# A nanobody against a Microbacterium nucleotidyltransferase domain protein

The target is a nucleotidyltransferase domain protein from an unclassified Microbacterium, possibly just one domain of it.

Target sequence: MLIERLAALSHLGDVQVYGSIARGDQNELSDVDLLVTPDADATLFDVAQFEIDMEALLGVPVSVMSAAALNSERDATILQEAVRL

Starting nanobody, numbered sequentially rather than by an antibody scheme: QVQLVESGGGLVQPGGSLRLSCAASGFTFRIYAMAWFRQAPGKEREGVSWLNIADGSATYVDSVKDRFTISRHNANNTVYLQMNMLKPEDTAIYYCAAAVGRGGNSLAFVRLYWGQGTQVTVSS

Here is the predicted structure of the unmutated complex.
Amino acid sequence: MLIERLAALSHLGDVQVYGSIARGDQNELSDVDLLVTPDADATLFDVAQFEIDMEALLGVPVSVMSAAALNSERDATILQEAVRL
Amino acid sequence: QVQLVESGGGLVQPGGSLRLSCAASGFTFRIYAMAWFRQAPGKEREGVSWLNIADGSATYVDSVKDRFTISRHNANNTVYLQMNMLKPEDTAIYYCAAAVGRGGNSLAFVRLYWGQGTQVTVSS
């Protein structure tokens, strides 16, 4: 899968979508919210490169968040709605 | 309201110097890194340098190493890029970026924010 290959080049795995796209609430102006699992070698340049690549691929703004940033109490909605790409 | 505001771009002759600034405001998450990227005409945006806020370590791409210095002054989320010995190939729009996370851990990042960019033109 092309998305998984782009993520692997940036030291990121387990790409999921959440937010309006995952819920089906999206419109033409919706950003795409992605959840990823960085490996230990991932850097800021890797995350930025992945965002740039995904914006180019999808043609809409993209934001990327690490699954390690999630907390089961605060982020229950994200955890429940996230779906694998 | 989150903002990153770049300044300091301009026109300079080869061999000259510029200092770019990026002021960050409105962040509710901790900024763990700030960075400079650039986009030359007809090319993809590329990383230039980044500063780890917690330990002060700096990373540079090879093409700017020893010519550019990233720093943080009075640091309340302002970073600088000192650019010396500028070459025509350094011509680009320079973008500031801030990586935020919970607890300042790069593996627990929440979002990457971008500024609007400032033009640097190196021409004889």

All structures and outcomes here are computed predictions, and none has been measured in a laboratory.

## CDR2, CDR3 and the target's strand

The first variant of the binder is Trp50→Asp + Ala108→Ile. Trp50, in CDR2, rests on the target's helical Leu44 and Phe45, while Ala108, in CDR3, lies against target Ala68 and Ala69. The pair is predicted to be deleterious. Ile108 keeps both alanine contacts, but Asp50 only grazes Phe45. Replacing a broad aromatic ring with a small charged group beside a hydrophobic patch is the likelier cause.

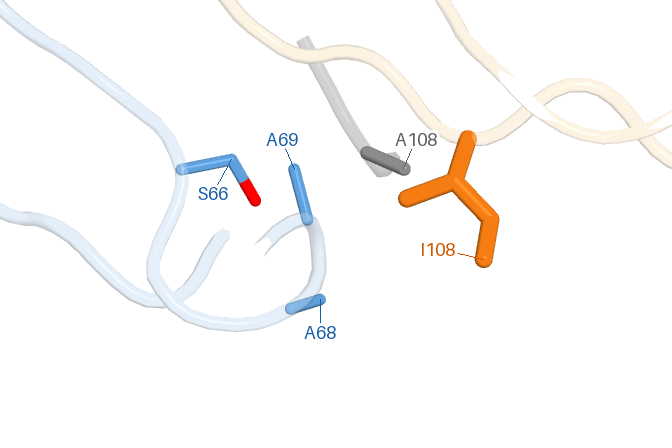
Ala108→Ile beside target Ser66, Ala68 and Ala69, with the old side chain in gray, the new one in orange and the target's residues in blue. The close-ups each come from a single predicted structure, whose polar contacts are dashed; the text goes by what most predictions agree on, which may be fewer bonds.

Next comes Phe109→Val + Val110→Thr, both in CDR3. Phe109 contacts the target's Pro38, Val47 and strand residues Val64 to Ser66, and its backbone hydrogen-bonds to that of Ser66. Val110 brushes target Val64, Met65 and Ala69. The changes are predicted to be neutral, and are not kept. Val109 loses the packing but retains the backbone bond, and Thr110 remains peripheral. Binder Leu107 gains target Ala42 and Thr43, and binder Leu112 gains Val47, which may compensate for the missing ring.

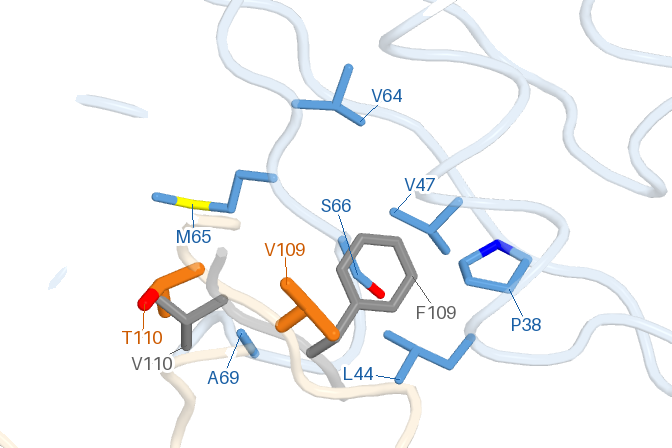
Phe109→Val + Val110→Thr near target Pro38, Val47 and Val64 to Ser66.

In Arg102→Asn + Phe109→Leu + Leu112→Trp, that ring changes with two other CDR3 residues. Arg102 forms a salt bridge with target Asp75, hydrogen-bonds to the Ala69 backbone and lies against the like-charged Arg74. Leu112 touches target Ala48. This variant ranks worse. The binder shifts: Leu109 moves to target Met65, Leu70 and Asp75, and Trp112 covers Leu44, Val47 and Ala48. The salt bridge and the backbone bonds to Ser66 disappear, probably outweighing the new packing.

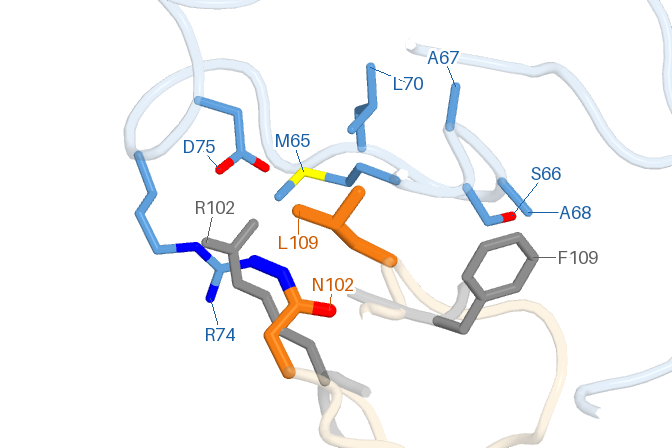
Phe109→Leu + Arg102→Asn near target Met65, Ser66, Leu70, Arg74 and Asp75.

Leu107→Ile + Arg111→Asn alters two CDR3 residues along the strand. Leu107 hydrogen-bonds through its backbone to target Ser66, and Arg111 skims Ser63 and Val64. The variant comes out behind in the prediction. Asn111 gains a hydrogen bond to Ser63, but Ile107 has no stable contact, and binder Trp114 loses its bond to target Glu51. Isoleucine branches close to the backbone and may fit this loop poorly.

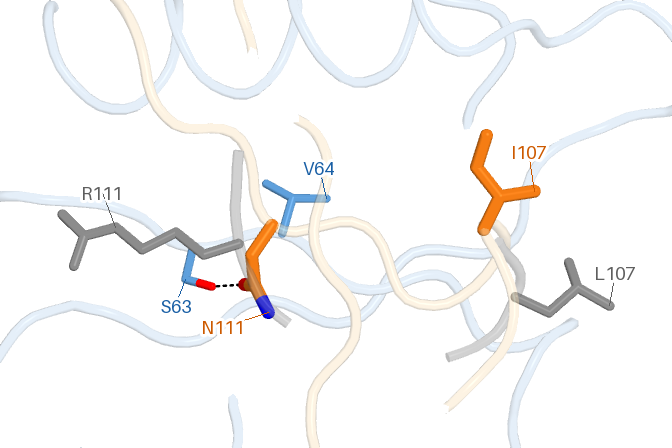
Leu107→Ile + Arg111→Asn near target Ser63 and Val64, with the old binder laid onto the new pose.

Phe109→Leu + Val110→Arg returns to the ring on the target's strand and its lightly touching neighbour. The combination is predicted to be beneficial and becomes the best design so far. Leu109 contacts target Val47 and preserves the backbone bond to Ser66. Arg110 lies along Met65, hydrogen-bonds to the Ala69 backbone and forms a salt bridge with Asp75. Arginine's reach and charge plausibly explain the gain, although neither change is tested alone.

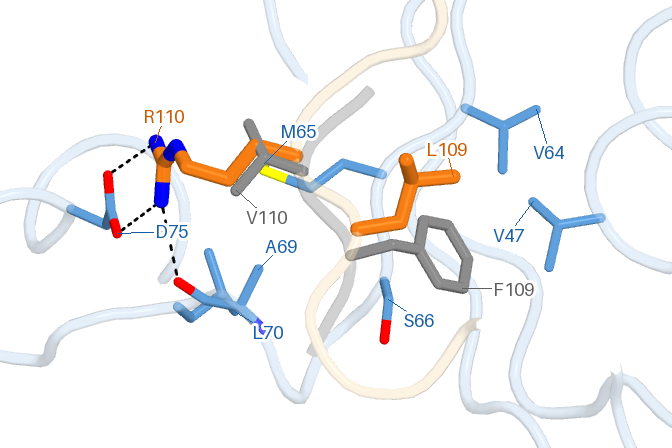
Phe109→Leu + Val110→Arg near target Val47, Met65, Ser66, Ala69 and Asp75.

## Around binder Leu107

Leu107→Trp + Arg111→Ser changes the residue bonded to target Ser66 and an arginine that grazes target Asp31, Ser63 and Val64. It ranks far worse than the best design so far. The complex cannot be modelled with confidence, so there are no new contacts to interpret. Tryptophan may be too bulky here.

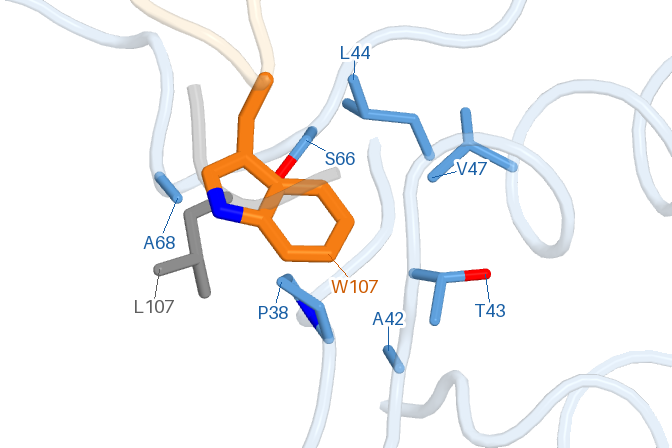
Leu107→Trp near target Pro38, Ala42, Thr43 and Ser66.

Ala35→Gly + Leu107→Ile + Leu112→Ala also involves the Ser66 partner. Ala35, in CDR1, just reaches target Leu44, and Leu112 sits on target Ala48. The set is predicted to be severely damaging, and no reliable binding arrangement emerges. Ile107 has now appeared in two losing variants, but trimming the other side chains could also matter.

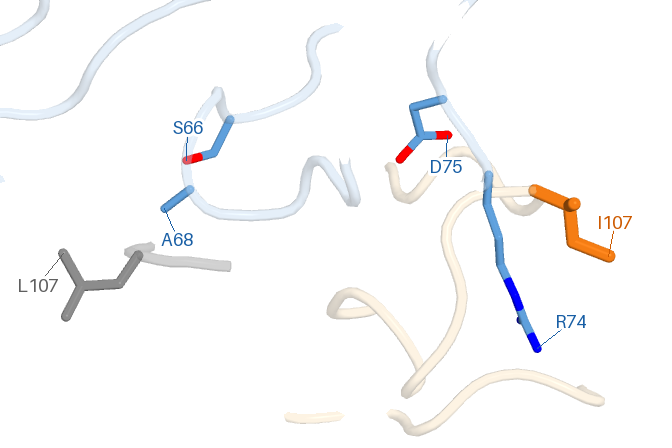
Leu107→Ile near target Ser66, Ala68, Arg74 and Asp75, with the variant laid onto the earlier design's pose.

## CDR2 and the contacts flanking the strand

Asn52→Glu + Ile53→Leu + Ala54→Arg changes three CDR2 residues, none in stable contact with the target. This variant comes out ahead in the prediction, and all three changes join the best design so far. The new residues make no stable contact either. Elsewhere, binder Leu107 gains packing on target Ala42 and Thr43, and binder Ala108 on Ala68. The effect seems indirect, and the contacts do not show how it arises.

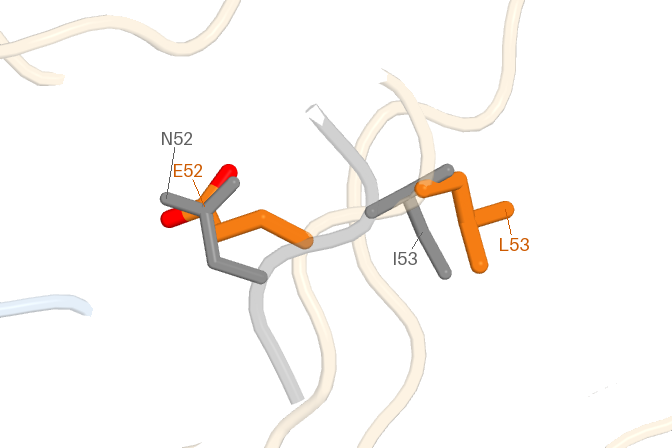
Asn52→Glu + Ile53→Leu, with no target residue close enough to be drawn.

The next variant is Ala99→Val + Arg110→Gly, in CDR3. Ala99 lies against target Leu44, while Arg110 now touches Met65 and Arg74 as well as bonding to Ala69 and Asp75. The pair is predicted to be strongly deleterious, leaving the binder's placement uncertain. Glycine cannot supply any of arginine's side-chain interactions, and valine might also crowd Leu44.

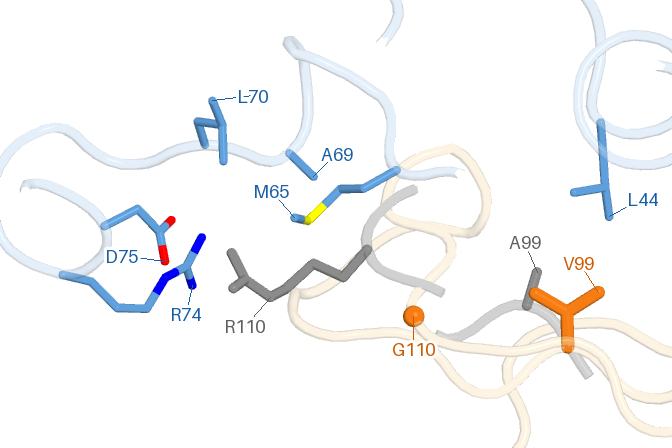
Arg110→Gly + Ala99→Val near target Leu44, Met65, Ala69, Arg74 and Asp75.

In Tyr32→Phe + Leu107→Asp, the CDR1 tyrosine has only a glancing contact with target Leu44. Leu107 by now nestles against target Pro38, Ala42 and Thr43 while bonding to Ser66. The variant falls far behind in the prediction. Neither new residue holds a stable contact. A carboxylate is probably a poor match for the largely nonpolar surface that leucine covers.

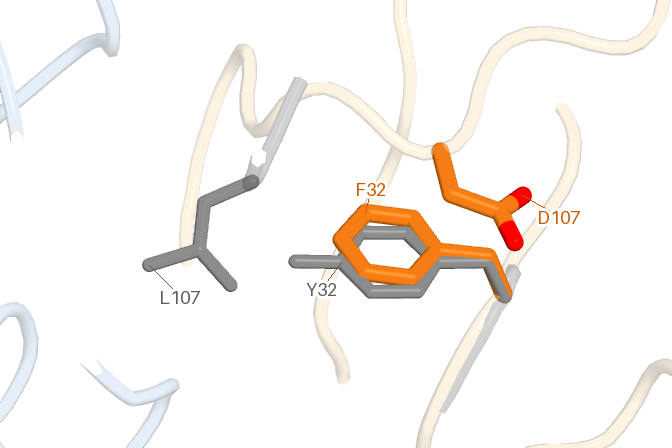
Leu107→Asp + Tyr32→Phe, with the old binder laid onto the new pose and no target residue close enough to be drawn.

Trp50→Phe + Leu109→Tyr alters two hydrophobic contacts. Trp50 covers target Thr43, Leu44 and Phe45, and Leu109 touches Val47 and bonds to Ser66. The result ranks much worse. Both replacements keep those partners, and Tyr109 adds target Val64, though binder Arg102 loses its hydrogen bond to the target's Ala68 backbone. Such modest differences do not explain so large a drop.

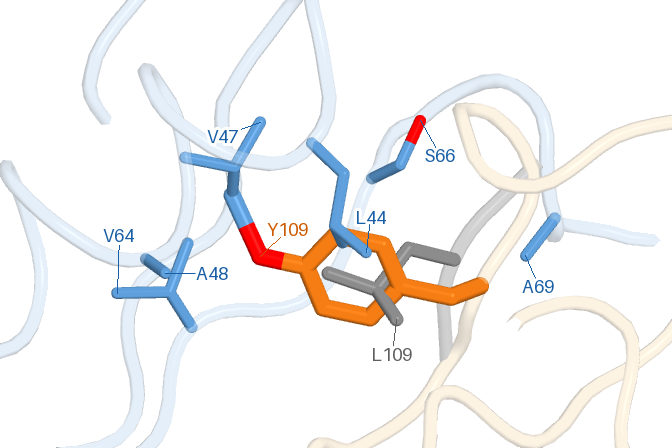
Leu109→Tyr near target Leu44, Val47, Val64 and Ser66.

## CDR1 and the length of CDR3

Ser106→Ala + Leu112→Gly changes a serine that brushes target Pro38, Ser66 and Ala68, and the leucine on Ala48. It is predicted to be highly damaging, and no dependable model of the complex results. Glycine removes a hydrophobic contact and loosens the backbone, either of which could unsettle CDR3. The serine's share is unknown.

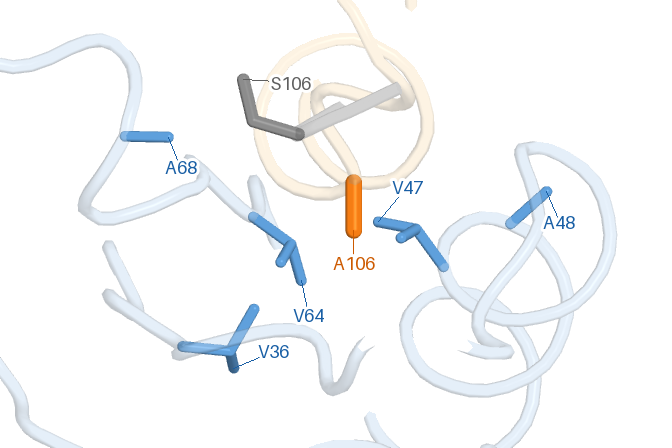
Ser106→Ala with target Val47, Ala48, Val64 and Ala68, the variant laid onto the earlier design's pose.

Ala33→Pro + Ala35→His + Arg110→Val alters two CDR1 alanines, which lightly touch target Leu44 and Phe45 respectively, and the arginine paired with target Asp75. This variant ranks far worse, with no trustworthy placement. Valine cannot form the salt bridge. However, the starting design has Val110 and still docks, so the CDR1 changes probably contribute.

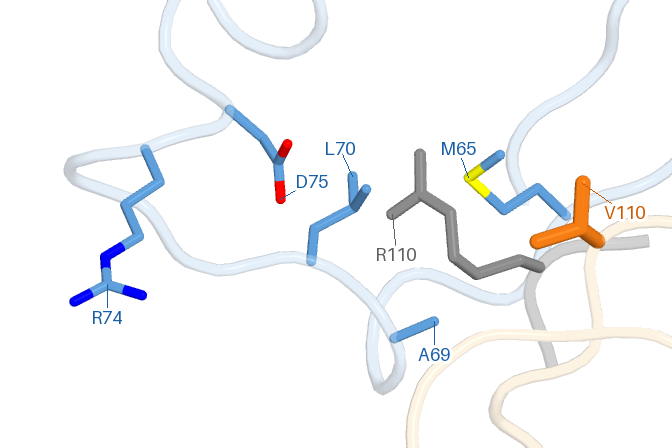
Arg110→Val near target Met65, Ala69, Arg74 and Asp75.

With Ala33→Tyr + Ala108→Tyr, rings replace the alanine at the edge of target Leu44 and the one against Ala68 and Ala69. The prediction puts this variant far behind. Tyr33 does contact Leu44, but Tyr108 keeps only Ala68, and binder Leu107 loses target Ala42 and Thr43. The added bulk may push CDR3 out of position.

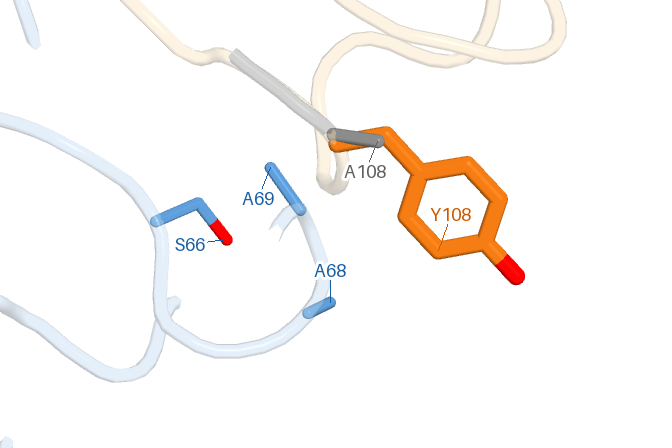
Ala108→Tyr beside target Ser66, Ala68 and Ala69.

Arg102→Phe + Ala108→Gly + Leu109→Pro lies wholly in CDR3. Arg102 bonds to the target's Ala68 backbone, Ala108 touches Ala68 and Ala69, and Leu109 meets Val47 and pairs with the Ser66 backbone. The changes are predicted to be strongly deleterious, and the docking becomes unreliable. Proline lacks a backbone NH and may disrupt the strand pairing, while the other replacements give up a hydrogen-bonding side chain and a methyl contact.

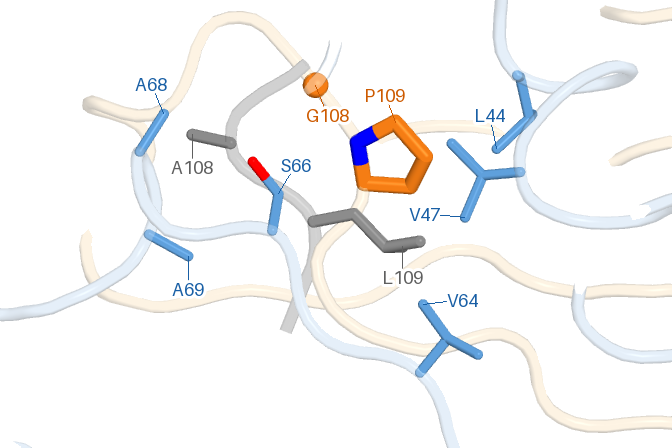
Leu109→Pro + Ala108→Gly near target Val47, Ser66, Ala68 and Ala69, with the variant laid onto the earlier design's pose.

Leu107→Phe + Leu109→Met + Leu112→Phe replaces the leucines on the target's Pro38, Ala42 and Thr43, on Val47, and on Ala48, respectively. It ranks much worse. Both backbone bonds to Ser66 survive, Met109 adds target Leu44 and Phe112 adds Val47. Yet Phe107 packs only against Ala42, and binder Arg102 and Ala108 lose their hold on target Ala68. Larger hydrophobic groups may disturb the loop's fit even as they add contacts.

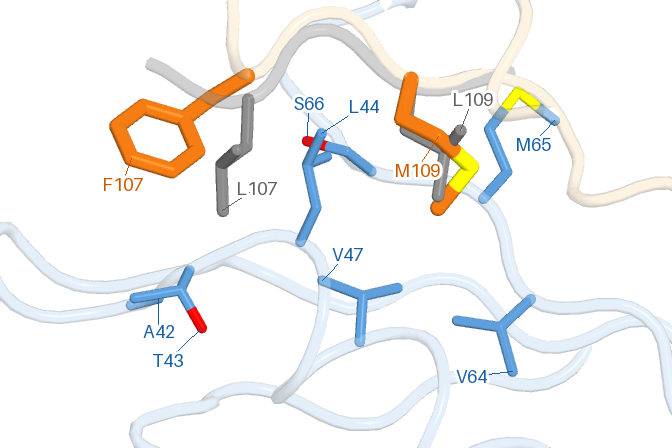
Leu107→Phe + Leu109→Met near target Ala42, Leu44, Val47 and Ser66.

## The whole interface

The best design overall carries Asn52→Glu + Ile53→Leu + Ala54→Arg + Phe109→Leu + Val110→Arg. It ranks far better than the start, and its predicted interface is moderately confident.

Final sequence: QVQLVESGGGLVQPGGSLRLSCAASGFTFRIYAMAWFRQAPGKEREGVSWLELRDGSATYVDSVKDRFTISRHNANNTVYLQMNMLKPEDTAIYYCAAAVGRGGNSLALRRLYWGQGTQVTVSS

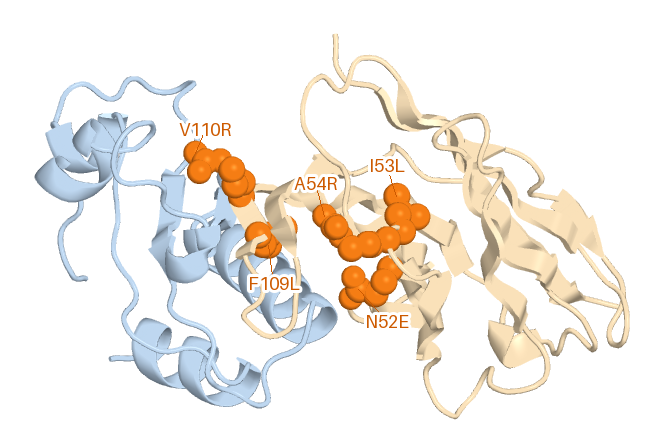
The final complex, with the target in pale blue, the binder in pale orange and the side chains that differ from the start as orange spheres.

The predictions favor a CDR3 that holds target Ser66 through backbone hydrogen bonds from binder positions 107 and 109. Leucine suits both, covering target Pro38, Ala42 and Thr43 from 107 and Val47 from 109, although phenylalanine and valine also serve at 109 in earlier designs. A small residue at binder 108 fits against target Ala68 and Ala69. Arginine at 110 reaches target Asp75 despite the nearby Arg74, and binder Arg102 bonds to the Ala68 backbone.

Along the target's helix from Leu44 to Ile52, the predictions favor hydrophobic cover from binder Trp50, Ala99 and Leu112. The framework's Phe37, Arg45 and Trp114 extend this contact but are never varied. Glu52, Leu53 and Arg54 in the binder's CDR2 are favored as a group without stably touching the target.

The predictions argue against charge at binder 50 or 107, proline at 109, bulk at 108, losing arginine at 102 or 110, and either shrinking or enlarging Leu112. Every replacement of Leu107 also appears in a losing variant. Because all these changes come in combinations, each preference remains an inference.